# Nanobody variants against probable cold shock protein A

A lone tryptophan, lying on a strand alongside several phenylalanines, marked the site on probable cold shock protein A that this nanobody (VHH) covered. Loops rich in charged residues bordered the aromatic surface. All structures and outcomes below were computed rather than measured, and real binding may differ.

Target sequence: MPQGTVKWFNEEKGFGFITPDDGGKDLFVHFSAITGSTGFRTLQENQRVQFEVQASDRGPQAASVSVI

Starting nanobody: QVQLQESGGGLVQAGGSLRLSCTTSGFTFEVLADSWFRQAPGEEREFVGAINAAGDITNYADSVEGRFTISRDNAKNTFYLQMNSLKTEDTAVYYCARLVEYDDDYTPDSIELVWGQGTQVTVSS

The two are predicted to dock like this:
């Protein structure tokens, strides 16, 4: 699975961006794409994550995002 | 332009319940989430909770988890905050907000939070 680093995540708005390890463009991530948690769905700057890339009409975004 | 209006605020005794409504109109943008925030006197505005566009995933601040529930009724263009087991610390102006996206590139500048006017909730002991 692709891996990357959280660039930033705004907890109030519930979205942020991930910098992929493979050098691609930063990927949009919404709180609803965060998995593996039963509590508050958030990410922290500089956290390491794994994810899937999901194509959409608005370009690729991160899906099934979990902290590793 | 999206417009939001809160209703249902008021005075309630501690331990009680209250349901806030947020009626939306004028939608022309892609909706990413609907959310509630609150601001107590002398405090910064704080996140309370959010529900995603599909309505199947919610996110709550720790201080309200298990007591507050967000729901949405798309047929009525309304989303709600059910507040149970209210505490005096829950006294605040409550704002509804809608997270919208303007265009097709998922950039920070294309994503905005649109705010309602606020409704007062006062929890007395």
């Amino acid at each position: 699975m692709p891996q990357g680093t959280v660039k930033w995540f705004n907890e109030e708005k519930g979205f942020g961006f991930i910098t992929p390890d493979d050098g691609g463009k930063d990927l949009f991530v919404h709180f609803s794409a965060i998995t593996g948690s039963t509590g508050f769905r958030t990410l922290q700057e500089n956290q390491r994550v794994q994810f899937e890339v999901q194509a959409s009409d608005r370009g690729p975004q991160a899906a099934s995002v979990s902290v590793i | 332009q999206v417009q939001l209006q809160e209703s249902g605020g008021g005075l309630v005794q501690a331990g009680g319940s209250l349901r806030l409504s947020c009626t939306t109109s004028g939608f022309t943008f892609e909706v990413l989430a609907d959310s509630w925030f609150r601001q107590a006197p002398g405090e910064e505005r704080e996140f309370v909770g959010a529900i995603n566009a599909a309505g199947d995933i919610t996110n709550y601040a720790d201080s309200v988890e298990g007591r507050f529930t967000i729901s949405r009724d798309n047929a009525k263009n309304t989303f709600y905050l059910q507040m149970n087991s209210l505490k005096t610390e829950d006294t605040a102006v409550y704002y509804c907000a809608r997270l919208v996206e303007y265009d097709d590139d998922y950039t920070p500048d294309s994503i905005e939070l649109v705010w309602g006017q606020g409704t007062q909730v006062t929890v007395s002991s």

Residues are numbered sequentially along each chain, not by an antibody scheme. In the starting model, the binder's CDR3 lay across target W8, F15, F17 and F28 and reached the loop residues K13 and R58. CDR2 met target F31, S32, F40 and R41, while CDR1 formed a salt bridge with R58. The binder's framework residues F37 and F47 rested against target E12. Each trial was made on the best design so far and compared with it.

## CDR3 beside target R58

Carrying E101P in CDR3, the modelled complex appeared more stable than the starting one. Binder E101 had formed a salt bridge with target R58, whereas the proline packed against that arginine. New hydrogen bonds ran from the backbone of binder L32 to target H30 and from that of binder D103 to R58. Proline restricts the backbone and may have held the loop in a shape worth more than the charge pair. The change was carried forward.

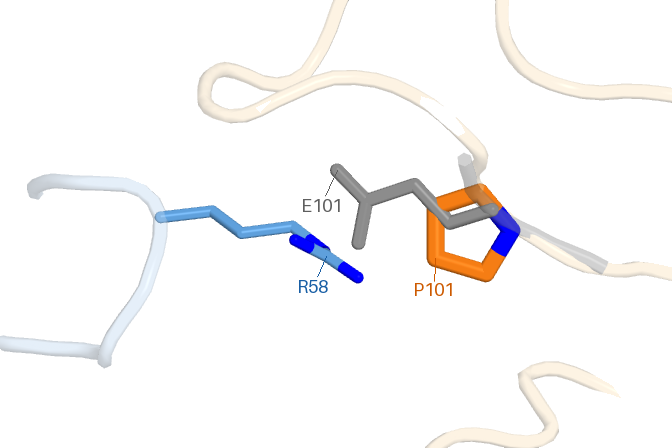
E101P beside target R58, with the old side chain in gray, the new one in orange and the target in blue. Throughout, dashed lines are the polar contacts of just the one model drawn; the text follows the consensus of the predictions, so the two can differ.

## CDR1, CDR2 and CDR3 around target H30 and F31

Checked in silico, N59D in CDR2 looked like a large downgrade. Binder N59 had rested against target F31, F40 and R41 and hydrogen-bonded to the R41 backbone, but the aspartate variant could not be placed reliably on the target. Aspartate has nearly the same shape, so the likely causes were its charge and its lack of an amide hydrogen-bond donor.

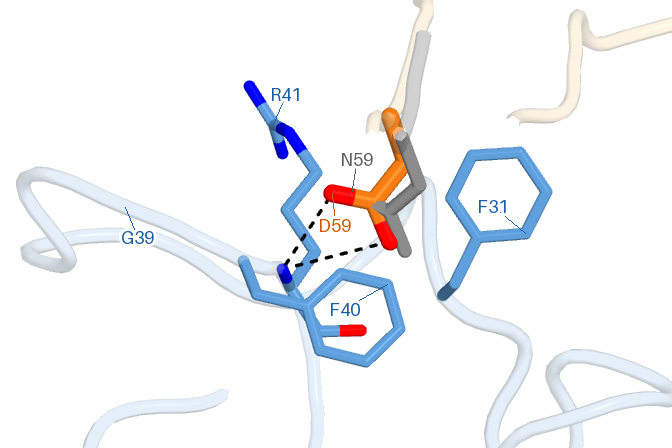
N59D with target F31, G39, F40 and R41.

A33Y in CDR1 was predicted to hurt binding. The binder's alanine had only grazed target H30 and F31, and the tyrosine packed against F28 and H30. In exchange, binder A50 and I57 lost their contacts with target F31, and binder N52 lost its contact with S32. The bulky ring may have made room for itself by displacing CDR2.

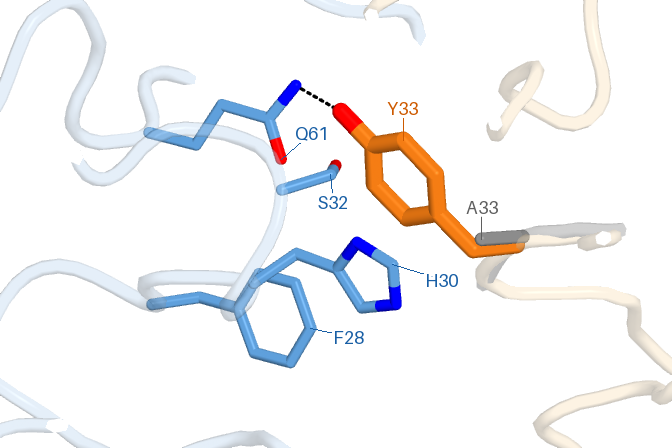
A33Y with target F28, H30, S32 and Q61, the old binder overlaid on the new pose.

The CDR3 change L99D was classed by prediction as strongly affinity-reducing. Binder L99 had lain against target K13 and F15, and with aspartate no dependable binding arrangement emerged. Although a nearby lysine might seem to invite an acid, this position probably needed a nonpolar surface to cover the phenylalanine ring and the lysine's carbon chain.

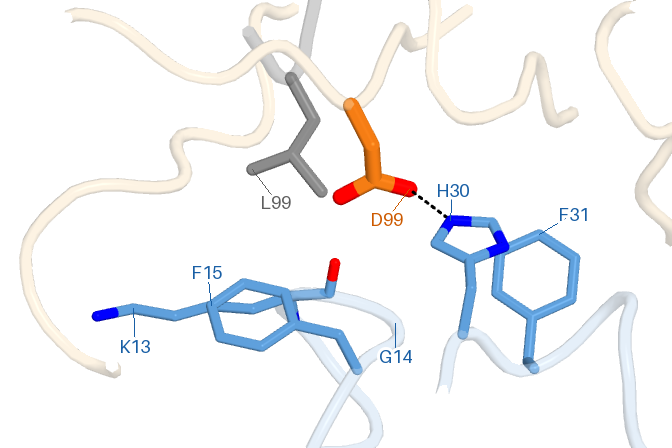
L99D with target K13, G14, F15, H30 and F31.

With N59V in CDR2, the computed complex appeared far less stable than the best design so far. Its geometry was too uncertain to show what replaced the asparagine's contacts with target F31, F40 and R41. Valine is uncharged and could suit aromatic neighbours, but its side chain cannot hydrogen-bond to the R41 backbone. Together with N59D, this pointed to a need for the amide itself.

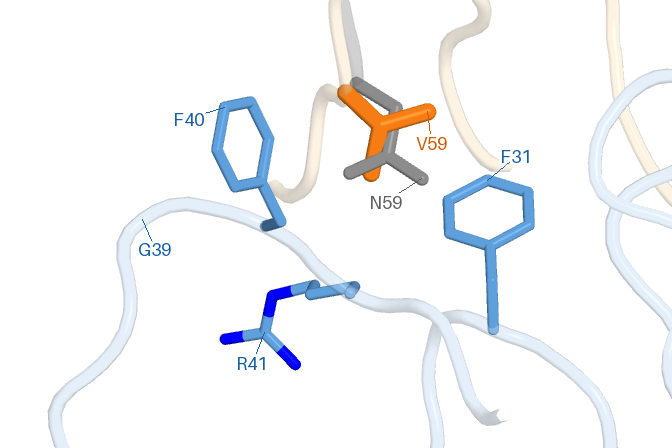
N59V with target F31, G39, F40 and R41.

On computational evaluation, L99Q in CDR3 looked like a downgrade. The glutamine traded leucine's packing against target K13 and F15 for hydrogen bonds to the K13 backbone and to H30. Binder L32 also lost its backbone bond to H30, and binder L113 came away from K13. The new polar bonds apparently did not repay the lost packing and the disturbance nearby.

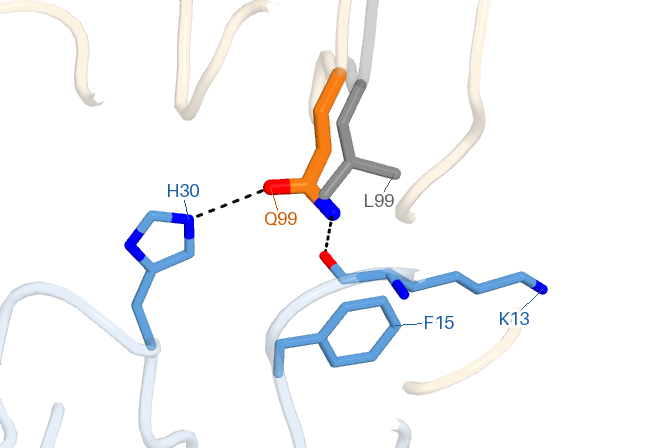
L99Q with target K13, F15 and H30.

L99E and I111W, made together in CDR3, were predicted to hurt binding severely. Binder L99 had covered target K13 and F15, and binder I111 had covered F15 and F28. The double variant had no trustworthy placement. A charge beside an aromatic ring, crowding by tryptophan, or both could have been responsible, and the trial did not separate them.

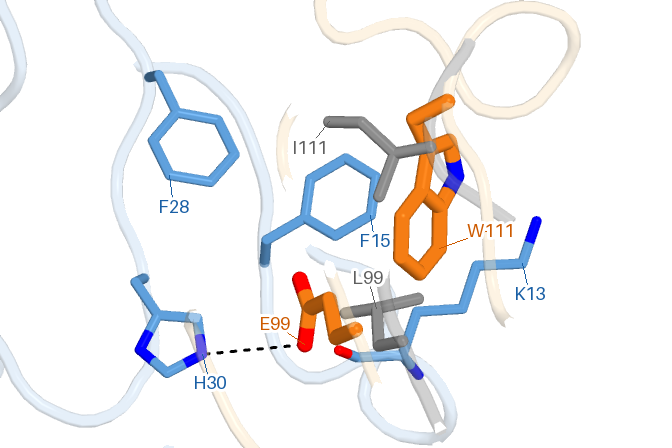
L99E and I111W with target K13, F15, F28 and H30.

## The aromatic strands and the CDR2 edge

Y106P in CDR3 fell in the strongly affinity-reducing class of predictions. Binder Y106 had packed against target F28 and R58, whereas the proline met F17. The loop rearranged, bringing binder Y102 onto target F28, binder D104 into a salt bridge with K25, and the backbone of binder P108 into a hydrogen bond with K13. Meanwhile, binder L99 left K13, and the backbone bonds from binder L32 to H30 and from binder D103 to R58 disappeared. Removing the ring while constraining the backbone seemed to impose a poorer fit despite the new contacts.

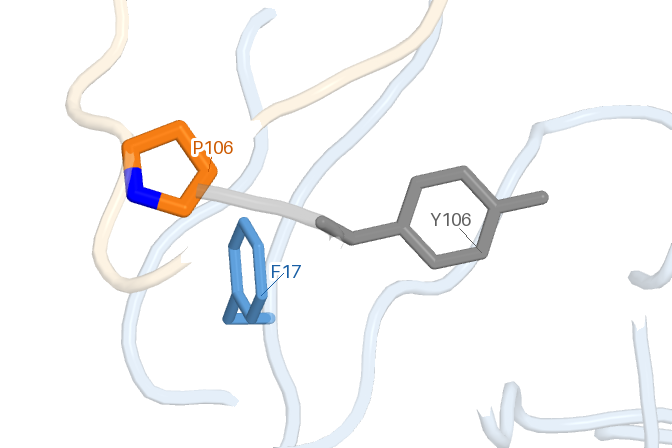
Y106P with target F17, the old binder overlaid on the new pose.

Carrying N59E in CDR2, the predicted complex appeared much less stable than the best design so far. No reliable arrangement replaced the one in which asparagine sat among target F31, F40 and R41. Glutamate is longer and charged and, like aspartate and valine, has no side-chain donor for the R41 backbone, which strengthened the case for asparagine.

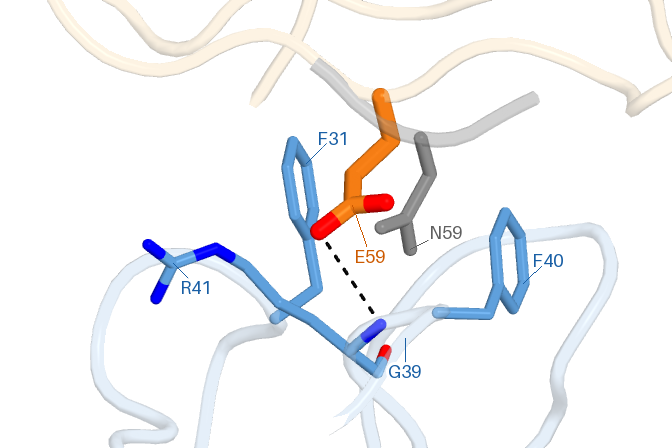
N59E with target F31, G39, F40 and R41.

Tested in silico, P108W in CDR3 looked like an upgrade. The binder's proline had rested on target W8 and F17. The tryptophan left W8, kept F17, reached F28, R58 and Q61, and hydrogen-bonded to the backbone of target G59. The backbone bond to R58 passed from binder D103 to T107, and binder Y106 lost contact with F28. The broad indole ring, with its hydrogen-bond donor, plausibly suited this junction of aromatic strands and loop. The change joined E101P in the best design so far.

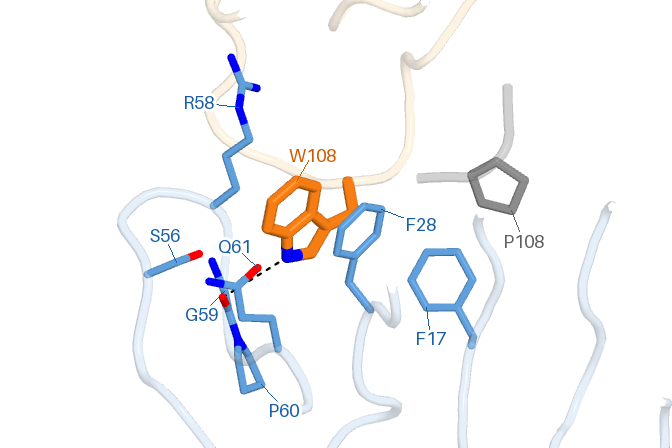
P108W with target F17, F28, R58, G59 and Q61, the old binder overlaid on the new pose.

I57Y in CDR2 was expected to hurt binding badly. Binder I57 had fitted against target F31, S32 and R41, but the position of the tyrosine variant on the target was uncertain. A space suited to a compact, branched side chain may have been unable to take a long, rigid ring.

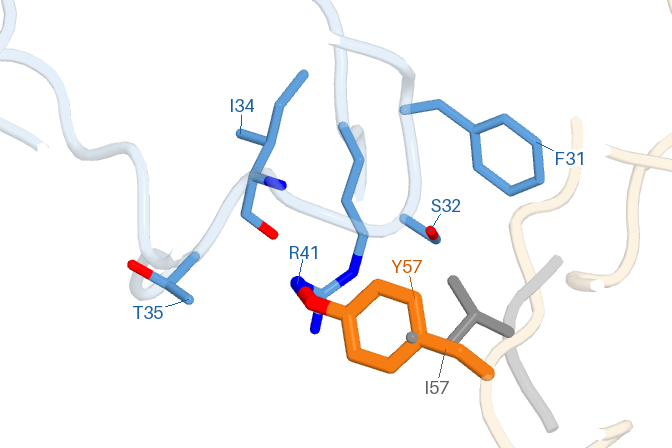
I57Y with target F31, S32, I34, T35 and R41.

## The rim around target R58

The computed classification of T107W in CDR3 was roughly affinity-neutral. Binder T107 had bonded to target R58 through its backbone. The tryptophan instead packed against target F28 and R58, while binder W108 lost its bond to the G59 backbone. The gains and losses may have cancelled, and threonine was retained.

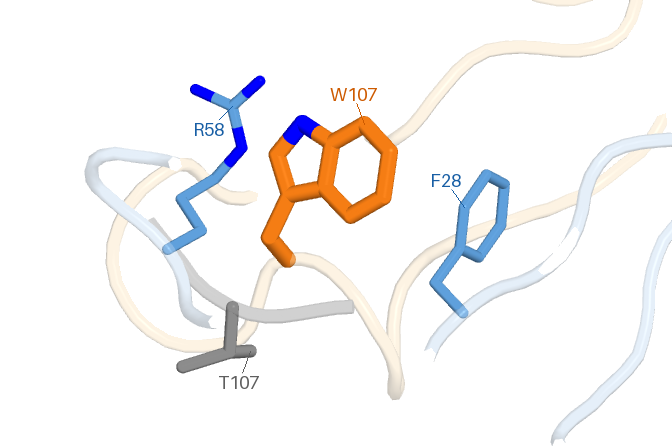
T107W with target F28 and R58.

With E30W in CDR1, the modelled complex appeared far less stable than the best design so far. Binder E30, salt-bridged to target R58 at the start, by now only brushed it. The tryptophan packed against R58 with no losses elsewhere, so the contacts did not explain the drop. One possibility was that a negative charge near the arginine helped even without close contact.

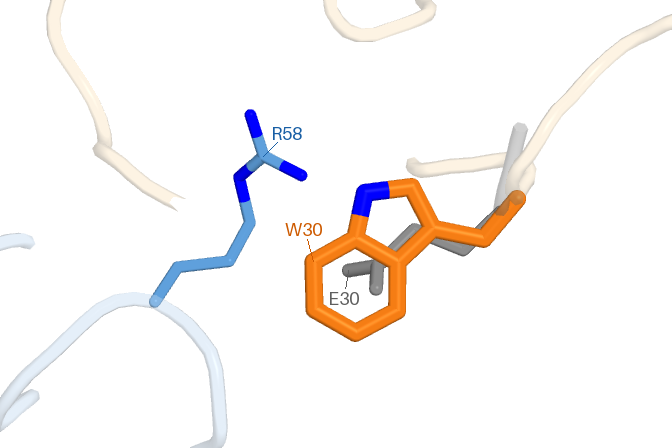
E30W with target R58.

Checked computationally, T107E in CDR3 looked like a wash. The binder's backbone bond to target R58 was lost, and the glutamate made only glancing contact with target K25 and R58, forming a salt bridge with neither. Since tryptophan had also made little difference, this position seemed tolerant. The change was not kept.

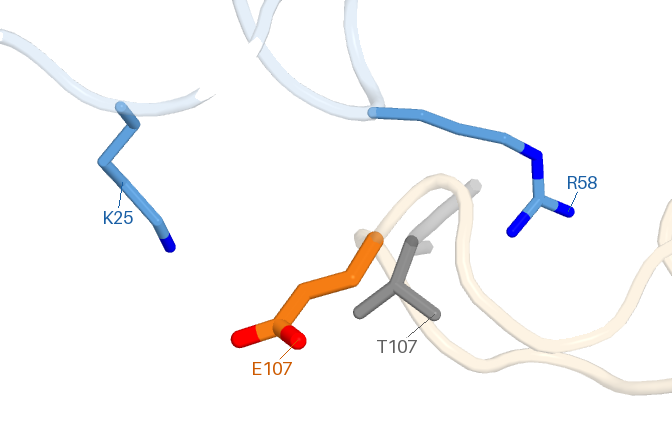
T107E with target K25 and R58.

## CDR2 against target F31

A50I in CDR2 was predicted to help binding. The binder's alanine had packed against target F31 alone, whereas the isoleucine spanned F31 and K13. Binder N52 also gained contact with F31, and binder W108 formed a hydrogen bond to the backbone of target P60. The larger aliphatic side chain probably filled space that alanine had left open. The change was carried forward with E101P and P108W.

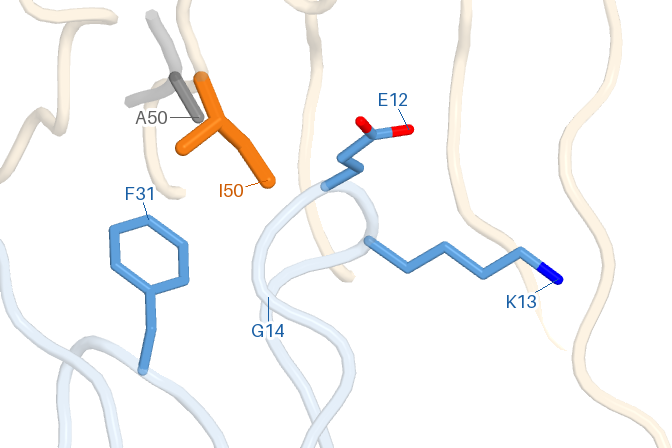
A50I with target E12, K13, G14 and F31.

N52L, also in CDR2, was classed as sharply reducing predicted affinity. Binder N52 had lain against target F31, and the leucine variant gave no credible complex. The asparagine's packing alone did not account for so large an effect, although its smaller, polar side chain may have better suited a spot near target S32.

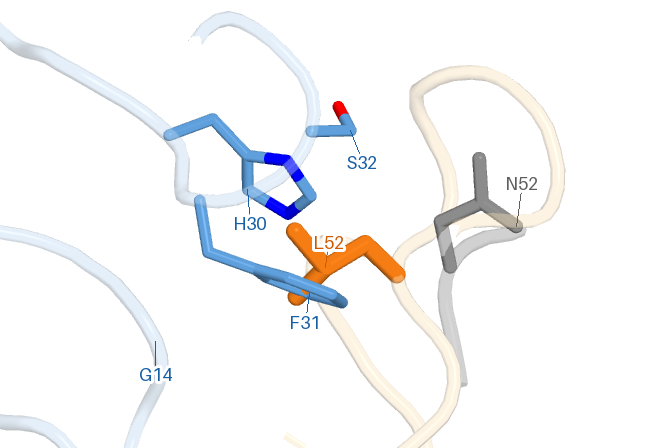
N52L with target G14, H30, F31 and S32, the variant overlaid on the earlier design's pose.

## CDR3 over target F17 and F28

Carrying both D105Y and W108P in CDR3, the computed complex appeared more stable than the best design so far. Binder position 105 only skimmed target R58, as either aspartate or tyrosine. The restored proline at 108 rested on target W8 and F17, giving up the tryptophan's contacts with F28, R58 and Q61 and its bonds to the G59 and P60 backbones. Binder Y106 regained F28, and binder L32 settled against F28 and H30.

Neither change could be credited alone. Tryptophan had earlier outranked proline, so the gain might have come from Y105 acting indirectly, or from proline fitting better once I50 was present. Both changes were kept.

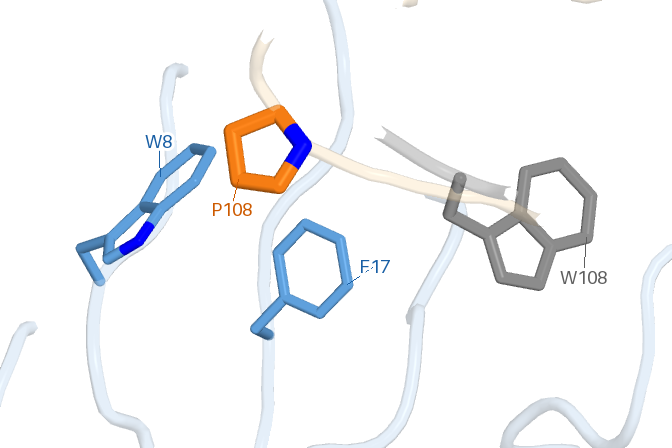
W108P with target W8 and F17, the old binder overlaid on the new pose.

## The interface as a whole

The best design overall differed from the start by A50I, E101P and D105Y. Its predicted binding ranked far above that of the starting nanobody, and its interface was modelled with confidence.

Final sequence: QVQLQESGGGLVQAGGSLRLSCTTSGFTFEVLADSWFRQAPGEEREFVGIINAAGDITNYADSVEGRFTISRDNAKNTFYLQMNSLKTEDTAVYYCARLVPYDDYYTPDSIELVWGQGTQVTVSS

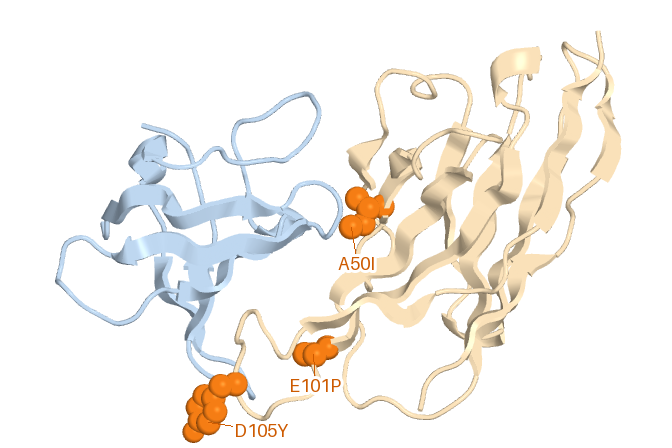
The final complex, with the target in pale blue, the binder in pale orange and the side chains that differ from the start as orange spheres.

The predictions favored nonpolar cover for the target's aromatic strands. In the final model, binder L99 and I111 lay on target F15, binder L32, Y106 and I111 on F28, and binder P108 on W8 and F17. Tryptophan was also accommodated at binder position 108. Around target F31, the preferred CDR2 combined isoleucines at 50 and 57 with asparagines at 52 and 59, the latter bonded to the backbone of target R41. Beside target R58, the favored binder had glutamate at 30, again forming a salt bridge, proline at 101, tyrosine at 106 and a backbone hydrogen bond from D103. Binder position 107 tolerated both replacements tried.

The predictions disfavored acidic or polar side chains at binder position 99, acids or valine at 59, leucine at 52, proline at 106, and large aromatic rings at 30, 33 and 57. Added bulk was favored where it seemed to fill available space, but new contacts alone were no assurance of better predicted binding.